# Side-chain replacements in a nanobody against a cupin barrel protein

A tyrosine on one of the target's β-strands offers a binder both an aromatic ring to lean against and a hydroxyl for hydrogen bonding. The target is a cupin 2 conserved barrel domain-containing protein from Gammaproteobacteria, and the binder is a 126-residue nanobody. Every structure and outcome here is computed, and none has been checked by experiment.

Target sequence: MRRLLILSLFASLALAADLPDPLDAGWNGNAVCEKLHEDARQRVLRCVFPPGGGHVRHFHAAHFGYILEGGRMQITDARGTRVQSLTSGASWTSDGVAWHEVLNVGETTSSYLIVEPK

Starting nanobody: QVQLVESGGGLVQAGGSLRLSCAASGNISSLNLMGWYRQTPGSQRELVATIFRSGGNYAGNTNYVDSVKGRFTISGDNAKNTVYLQMSSLKPEDTAVYYCNLVQLQGSFGPADSYWGQGTQVTVSS

This is the structural model for those sequences.
Amino acid sequence: MRRLLILSLFASLALAADLPDPLDAGWNGNAVCEKLHEDARQRVLRCVFPPGGGHVRHFHAAHFGYILEGGRMQITDARGTRVQSLTSGASWTSDGVAWHEVLNVGETTSSYLIVEPK
Amino acid sequence: QVQLVESGGGLVQAGGSLRLSCAASGNISSLNLMGWYRQTPGSQRELVATIFRSGGNYAGNTNYVDSVKGRFTISGDNAKNTVYLQMSSLKPEDTAVYYCNLVQLQGSFGPADSYWGQGTQVTVSS
Repeated sequence: MRRLLILSLFASLALAADLPDPLDAGWNGNAVCEKLHEDARQRVLRCVFPPGGGHVRHFHAAHFGYILEGGRMQITDARGTRVQSLTSGASWTSDGVAWHEVLNVGETTSSYLIVEPK
Repeated sequence: QVQLVESGGGLVQAGGSLRLSCAASGNISSLNLMGWYRQTPGSQRELVATIFRSGGNYAGNTNYVDSVKGRFTISGDNAKNTVYLQMSSLKPEDTAVYYCNLVQLQGSFGPADSYWGQGTQVTVSS
């Protein structure tokens, strides 16, 4: 429910000018990601998605990702909506994400680390 | 250049306990994730538990798959570069090969910075 996520959370006002980063973006008023570490070189987040849990519209800076608990994640961005299967122990690199929304459409908790170089 | 050695597996009756150990050696960054994964024949490897290390601090930064919460505990010993998996209330469904994993989070990124042990068998009989 893309409009609901934007309208029901503090990020609704930020959509016009600035989107929250993954740490500031939440789901139903609750944090999705927690900061495990930050220094001059990098920030490390852990993001956790119970079944049916999501992450309201947000952006990502360039990052490395590492999947802790795999599953089926629905991703919505400028190209539309799709479901990706996440495999525990797999990883990815991204140059950044202008915006997306995600939703755990699986039956189990999914989680991953996001490592943002500075 | 990182080696992981698991130990502590074996045969145990349902309801029993085991403690797995994973000793890490080599050039280990101070920012890393260590953990346990398990695999049965014909299935994908699944996460069991992880522990995050930042400057030698393990406190408060663990993650568990839902099926083991309340039964398994991951912990670390900084002086020995060793993590442990204390498994309690074991069930036949916990039967698997348990693999230790270390992911270096500083100085390098991508799959080349992930290291795996050879695995230790855990068998839970009913």

Numbering is sequential along each chain and follows no antibody scheme. The tyrosine is the target's Tyr66, which initially accepts or donates hydrogen bonds with the binder's Tyr37 and Asn101 and touches its Leu33 and Val103. Each mutant is made from, and compared with, the working design, meaning the best one so far. All replacements are in the binder.

## 1. F52Y and S114N

For the mutant with F52Y and S114N, we'd expect binding to be far weaker than the starting design's. Phe52 in CDR2 rests against the target's Leu36, His37 and Val44, while Ser114 in CDR3 has no stable partner. The mutant cannot be placed reliably on the target. A hydroxyl may suit this largely nonpolar patch poorly, although S114N could also contribute.

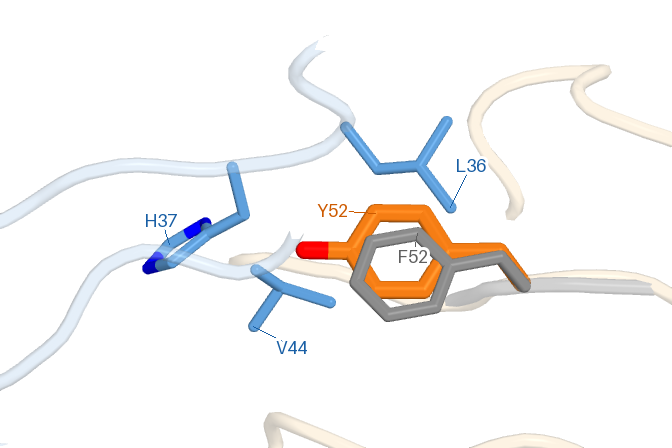
F52Y is overlaid on the earlier pose beside Leu36, His37 and Val44, with the old side chain gray, the new one orange and target residues blue. The close-ups each come from a single predicted structure, whose polar contacts are dashed; a bond that most other predictions lack is treated as absent in the text.

## 2. Q106L and P111F

Bearing Q106L and P111F in CDR3, the binder is predicted to bind with roughly unchanged strength. Gln106 grazes the target's Arg41 and Gln42, whereas leucine makes no lasting contact. Phe111 just reaches the target's Phe64, where proline had no partner. Neither new hydrophobic side chain appears to find much surface to cover, and the starting design stays.

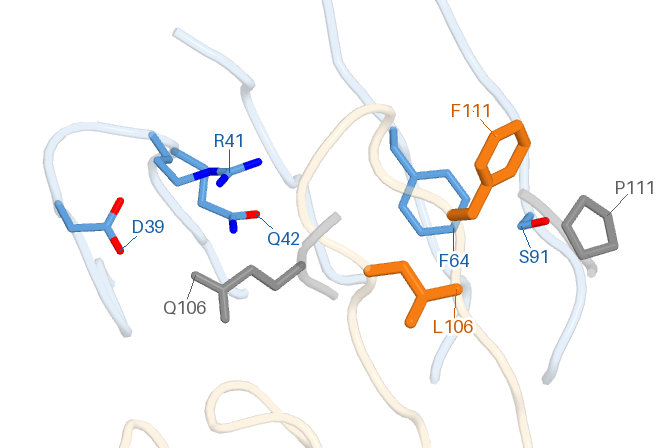
Q106L and P111F are shown with the target's Arg41, Gln42 and Phe64.

## 3. L31F and S54R

With L31F and S54R, computed binding comes out far weaker. Leu31 in CDR1 lies against the target's His37 and Gln42, and Ser54 in CDR2 hydrogen-bonds to the same histidine. No dependable arrangement emerges for the mutant. Both replacements add bulk around His37, so crowding by either is plausible.

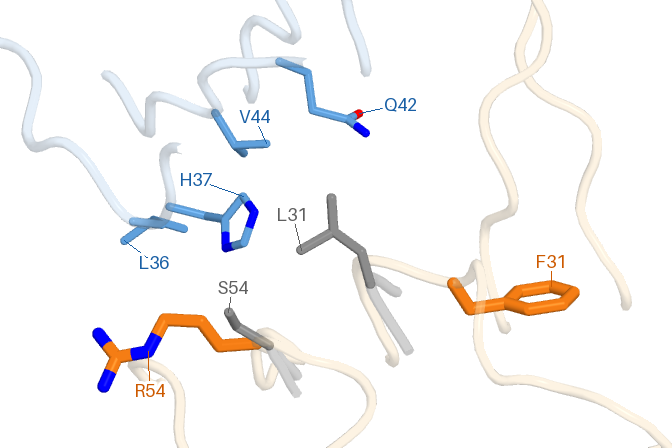
L31F and S54R are overlaid on the earlier pose near the target's Leu36, His37, Gln42 and Val44.

## 4. V103L, Q106G and G110F

For the CDR3 mutant with V103L, Q106G and G110F, we'd expect stronger binding. Leu103 keeps valine's contact with the target's Tyr66, and Gly106 still brushes Gln42. Phe110 reaches the target's Pro117, where glycine had no steady contact. Meanwhile the binder's Phe109 leaves the target's Phe64 and Val115, and its Pro111 settles against Phe64.

The loop seems to find a better hydrophobic fit, though no single replacement can take the credit. This becomes the working design.

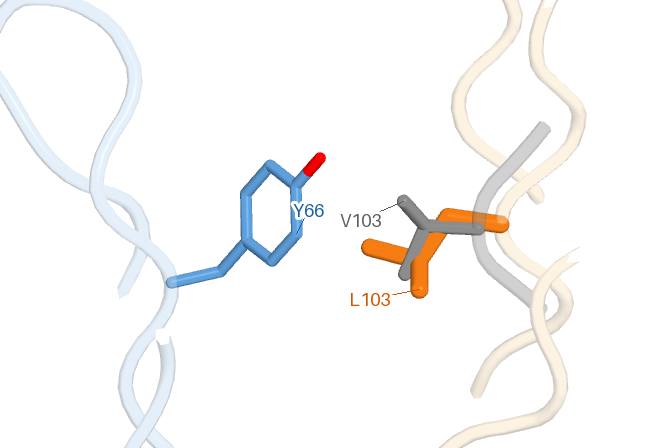
V103L is shown beside the target's Tyr66.

## 5. S54N

Bearing S54N, the binder is expected to bind about as strongly as the working design. Asparagine, like serine, touches the target's His37 and hydrogen-bonds to it, while the binder's Leu33 loses contact with Tyr66. Either small polar side chain apparently serves this CDR2 position, and Ser54 is retained.

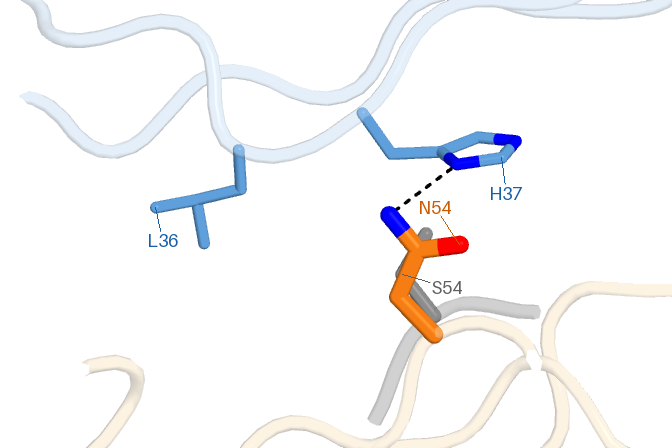
S54N is shown with the target's Leu36 and His37.

## 6. F110W

With F110W, predicted binding comes out stronger. Phenylalanine at this CDR3 position meets the target's Pro117, and tryptophan keeps that contact while extending to His63 and Phe64. The gain belongs to this replacement alone, probably because the broader indole covers more of these ring-shaped side chains. Trp110 joins the working design.

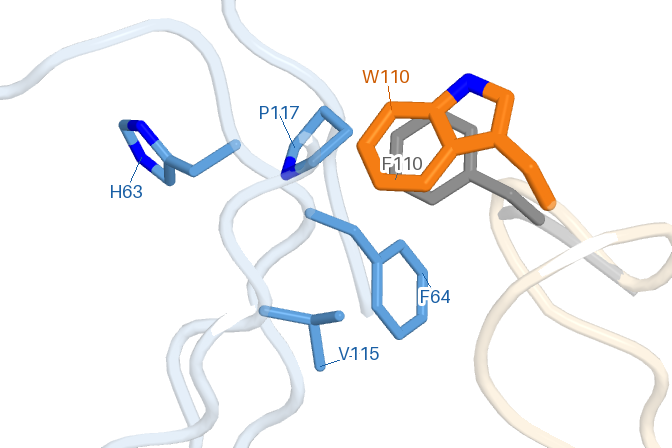
F110W is shown with the target's His63, Phe64, Val115 and Pro117.

## 7. L103I and G107L

For the CDR3 mutant with L103I and G107L, we'd expect weaker binding. Ile103 still touches the target's Tyr66. Leu107 preserves glycine's backbone hydrogen bond to Gln42 and adds contacts with Arg41 and Pro117, but the binder's Leu105 comes away from Phe64. The contacts do not clearly explain the decline. Branching near the backbone at 103, or lost flexibility at 107, might strain the loop.

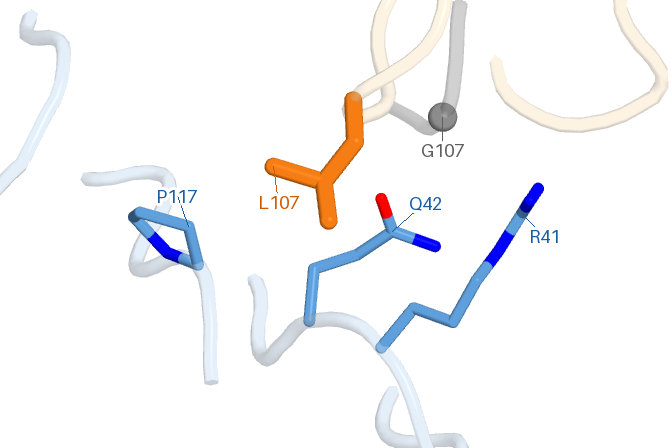
G107L is shown with the target's Arg41, Gln42 and Pro117.

## 8. G106S, G107F and P111D

Bearing G106S, G107F and P111D in CDR3, the binder is predicted to bind less strongly. Ser106 loses glycine's faint contact with the target's Gln42, and Phe107 rests against Arg41 but lacks the backbone hydrogen bond to Gln42. Asp111 gives up proline's contacts with the target's Phe64 and Thr93. A carboxylate is a poor substitute for proline beside an aromatic ring, although losing the glycines may matter as much.

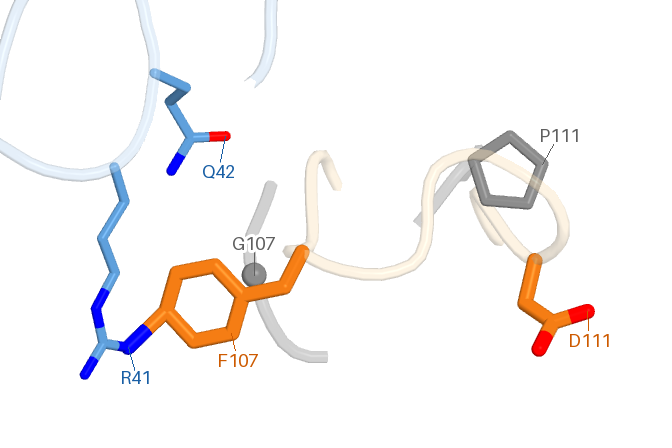
P111D and G107F are shown near the target's Arg41 and Gln42, with the old binder overlaid on the new pose.

## 9. F52W, L103S and P111A

With F52W, L103S and P111A, computed binding comes out far weaker, and the complex has no well-defined structure. Tryptophan may be too large for the place Phe52 occupies against the target's Leu36, His37 and Val44. In CDR3, serine and alanine offer less nonpolar surface than Leu103 presents to Tyr66 and Pro111 to Phe64 and Thr93. These possible causes cannot be separated.

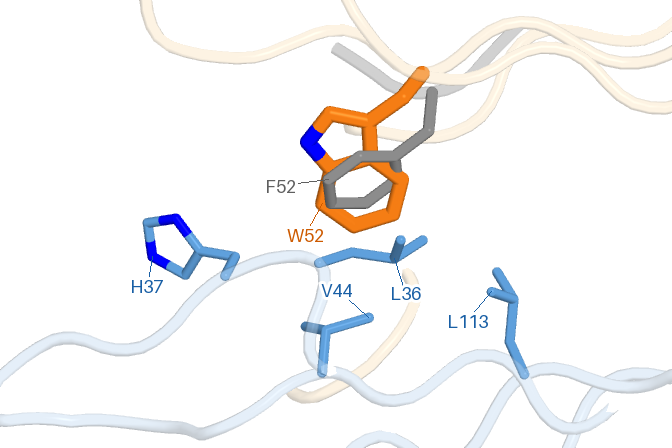
F52W is overlaid on the earlier pose among the target's Leu36, His37, Val44 and Leu113.

## 10. L105P and G107D

For the CDR3 mutant with L105P and G107D, we'd expect weaker binding. Leu105 lies against the target's Phe64 and Val115, and the Gly107 backbone bonds to Gln42, but neither new residue holds a steady contact. The binder's Trp110 also trades the target's His63 for Val115. Proline's short reach and rigid backbone may draw the loop away, as might a charge at 107.

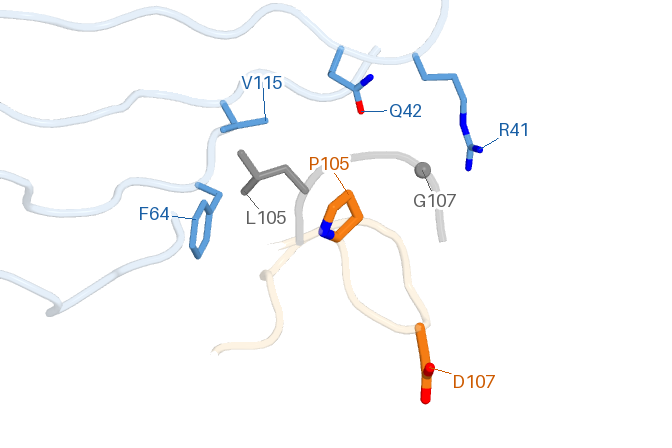
L105P and G107D are shown with the target's Arg41, Gln42, Phe64 and Val115.

## 11. L33E, G106K and A112V

Bearing L33E, G106K and A112V, the binder is expected to bind far less strongly, and its placement becomes uncertain. In the working design, Leu33 of CDR1 touches the target's Tyr66 and Leu113, while in CDR3 Gly106 skims Gln42 and Ala112 meets Phe64. Burying glutamate against nonpolar residues would be costly, but the added bulk in CDR3 could also interfere.

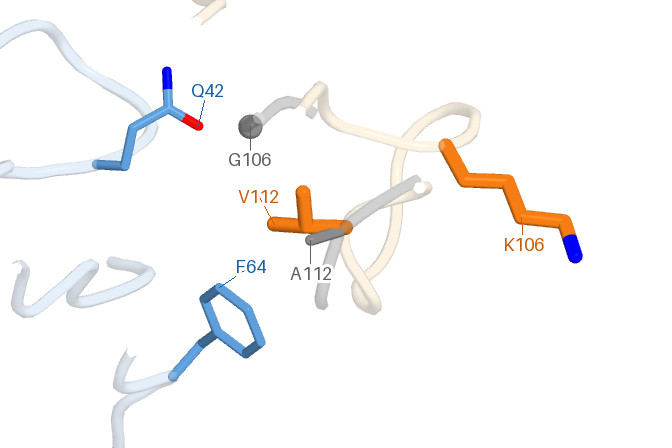
A112V and G106K are overlaid on the earlier pose near the target's Gln42 and Phe64.

## 12. L31F, G106A and W110F

With L31F, G106A and W110F, predicted binding comes out far weaker. Phe31 adds the target's Val44 to leucine's contacts, Ala106 still grazes Gln42, and Phe110 touches the same residues as tryptophan. Elsewhere the binder's Leu33 leaves Tyr66, its Asn61 leaves Leu36 and its Asn63 loses a hydrogen bond to Glu69, while its Leu47 and Trp116 gain contacts.

These shifts do not readily explain so large a fall. Reversing the gain of mutant 6 probably contributes, and L31F, shared with mutant 3, is also suspect.

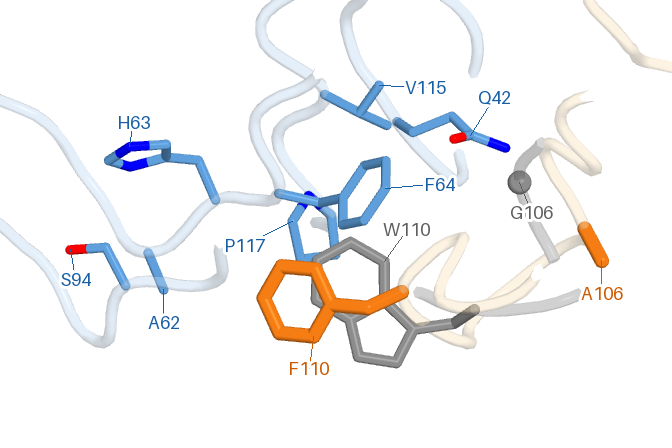
W110F and G106A are shown with the target's Gln42, His63, Phe64 and Pro117.

## 13. T50V, G106K and P111Q

For the mutant with T50V, G106K and P111Q, we'd expect weaker binding. Val50 in CDR2, like threonine, only brushes the target's Leu68. Lys106 has no stable partner, and Gln111 forfeits proline's contacts with Phe64 and Thr93. The binder's Leu105 also leaves Phe64, and its Gly107 loses the hydrogen bond to Gln42, suggesting that the long polar side chains unsettle CDR3.

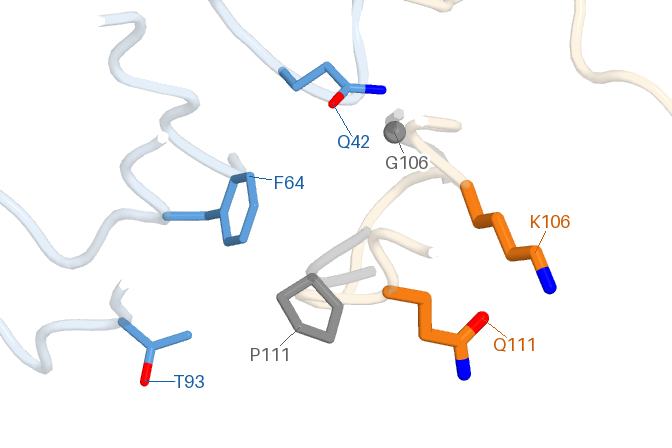
P111Q and G106K are shown with the target's Gln42, Phe64 and Thr93.

## 14. L33M and L105I

Bearing L33M and L105I, the binder is predicted to bind more strongly. Met33 in CDR1 keeps the target's Leu113 but releases Tyr66, and Ile105 in CDR3 keeps Val115 while exchanging Phe64 for Val44.

The framework contacts change too. The binder's Arg45 gains a hydrogen bond to the target's Ser88 backbone, and its Leu47 and Trp116 meet Glu69 and Gly89. Its Tyr37 and Thr62 lose hydrogen bonds to Tyr66 and Arg46, and its Asn61 leaves Leu36. Reshaping these nonpolar side chains may seat the nanobody better, though neither is tested alone. Both enter the working design.

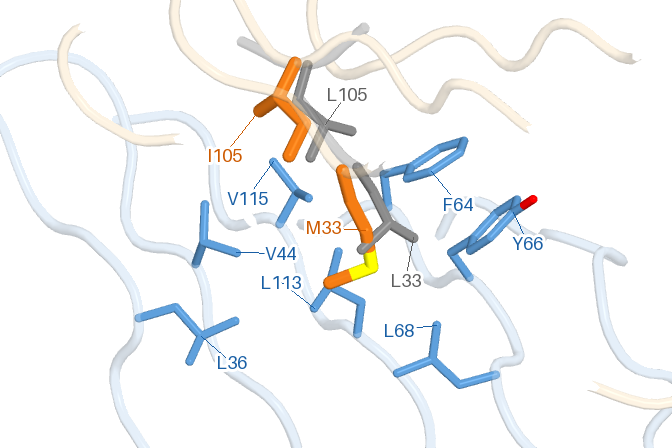
L105I and L33M are shown with the target's Val44, Phe64, Tyr66, Leu113 and Val115.

## 15. F52R

With F52R, computed binding comes out far weaker, and no reliable complex forms in the model. Here the change at 52 stands alone. Arginine removes the phenyl ring from the target's Leu36, His37 and Val44 and brings positive charge near its Arg46. Together with mutants 1 and 9, this suggests a patch suited to a nonpolar ring of phenylalanine's size.

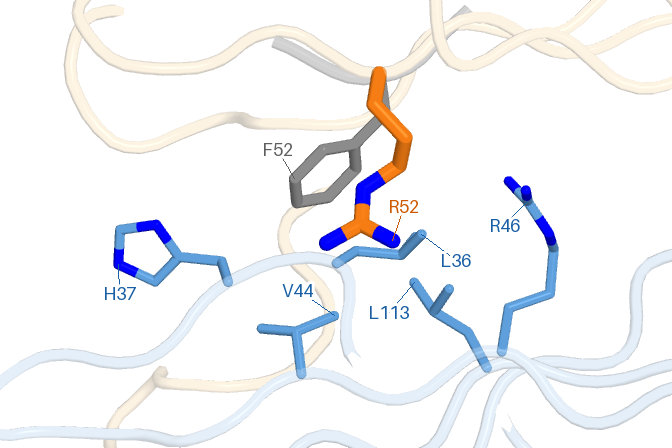
F52R is overlaid on the earlier pose among the target's Leu36, His37, Val44 and Arg46.

## 16. N101T and I105Y

For the CDR3 mutant with N101T and I105Y, we'd expect far weaker binding, with no clear position on the target. Asn101 hydrogen-bonds to the target's Tyr66, which the shorter threonine may not reach. Ile105 sits against Val44 and Val115, where tyrosine may be too bulky. Either could account for the result.

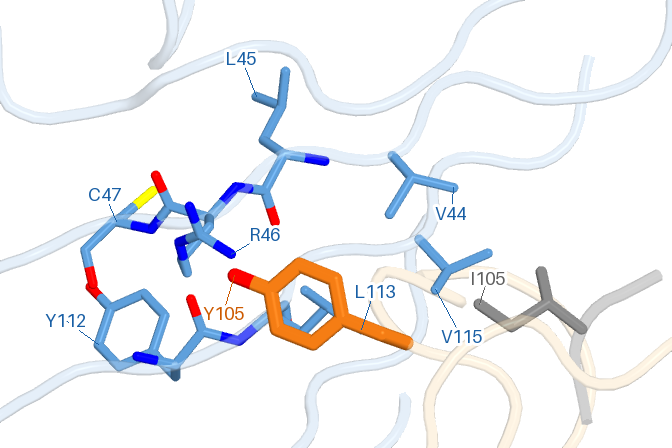
I105Y is overlaid on the earlier pose near the target's Val44, Leu113 and Val115.

## The resulting design

The best design overall is mutant 14, which carries L33M, V103L, L105I, Q106G and G110W relative to the start. Its interface is modelled with confidence, and its predicted binding is far stronger than the starting nanobody's.

Final sequence: QVQLVESGGGLVQAGGSLRLSCAASGNISSLNMMGWYRQTPGSQRELVATIFRSGGNYAGNTNYVDSVKGRFTISGDNAKNTVYLQMSSLKPEDTAVYYCNLLQIGGSFWPADSYWGQGTQVTVSS

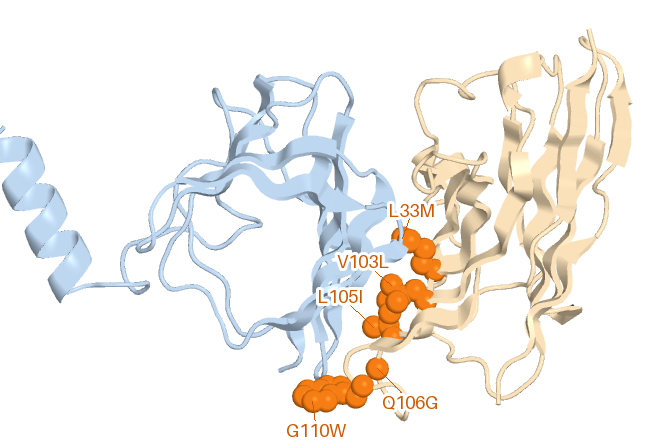
The final complex is shown with the target pale blue, the binder pale orange and side chains that differ from the start as orange spheres.

## What the target wants from a binder

The predictions favor close nonpolar coverage of the target's strands. The clearest preferences, each tested by a lone replacement, are tryptophan over phenylalanine at binder position 110, against the target's Pro117, and phenylalanine over arginine at 52, against Leu36, His37 and Val44. Combined replacements point to medium-sized nonpolar side chains elsewhere: the binder's Leu31 by the target's His37 and Gln42, Met33 by Leu113, Leu103 by Phe64 and Tyr66, Ile105 by Val44 and Val115, and Pro111 and Ala112 by Phe64.

The favored design also has hydrogen bonds from the binder's Asn101 to the target's Tyr66, from Arg45 to the Ser88 backbone and from Ser54 to His37, where asparagine serves about equally well.

The predictions argue against charged or polar residues at binder positions 33, 52, 103 and 111, and against larger rings at 31, 52 and 105. Once CDR3 carries Trp110, they also favor keeping glycine at 106 and 107. Most of these cautions rest on mutants with several replacements, so they are less certain for any one position.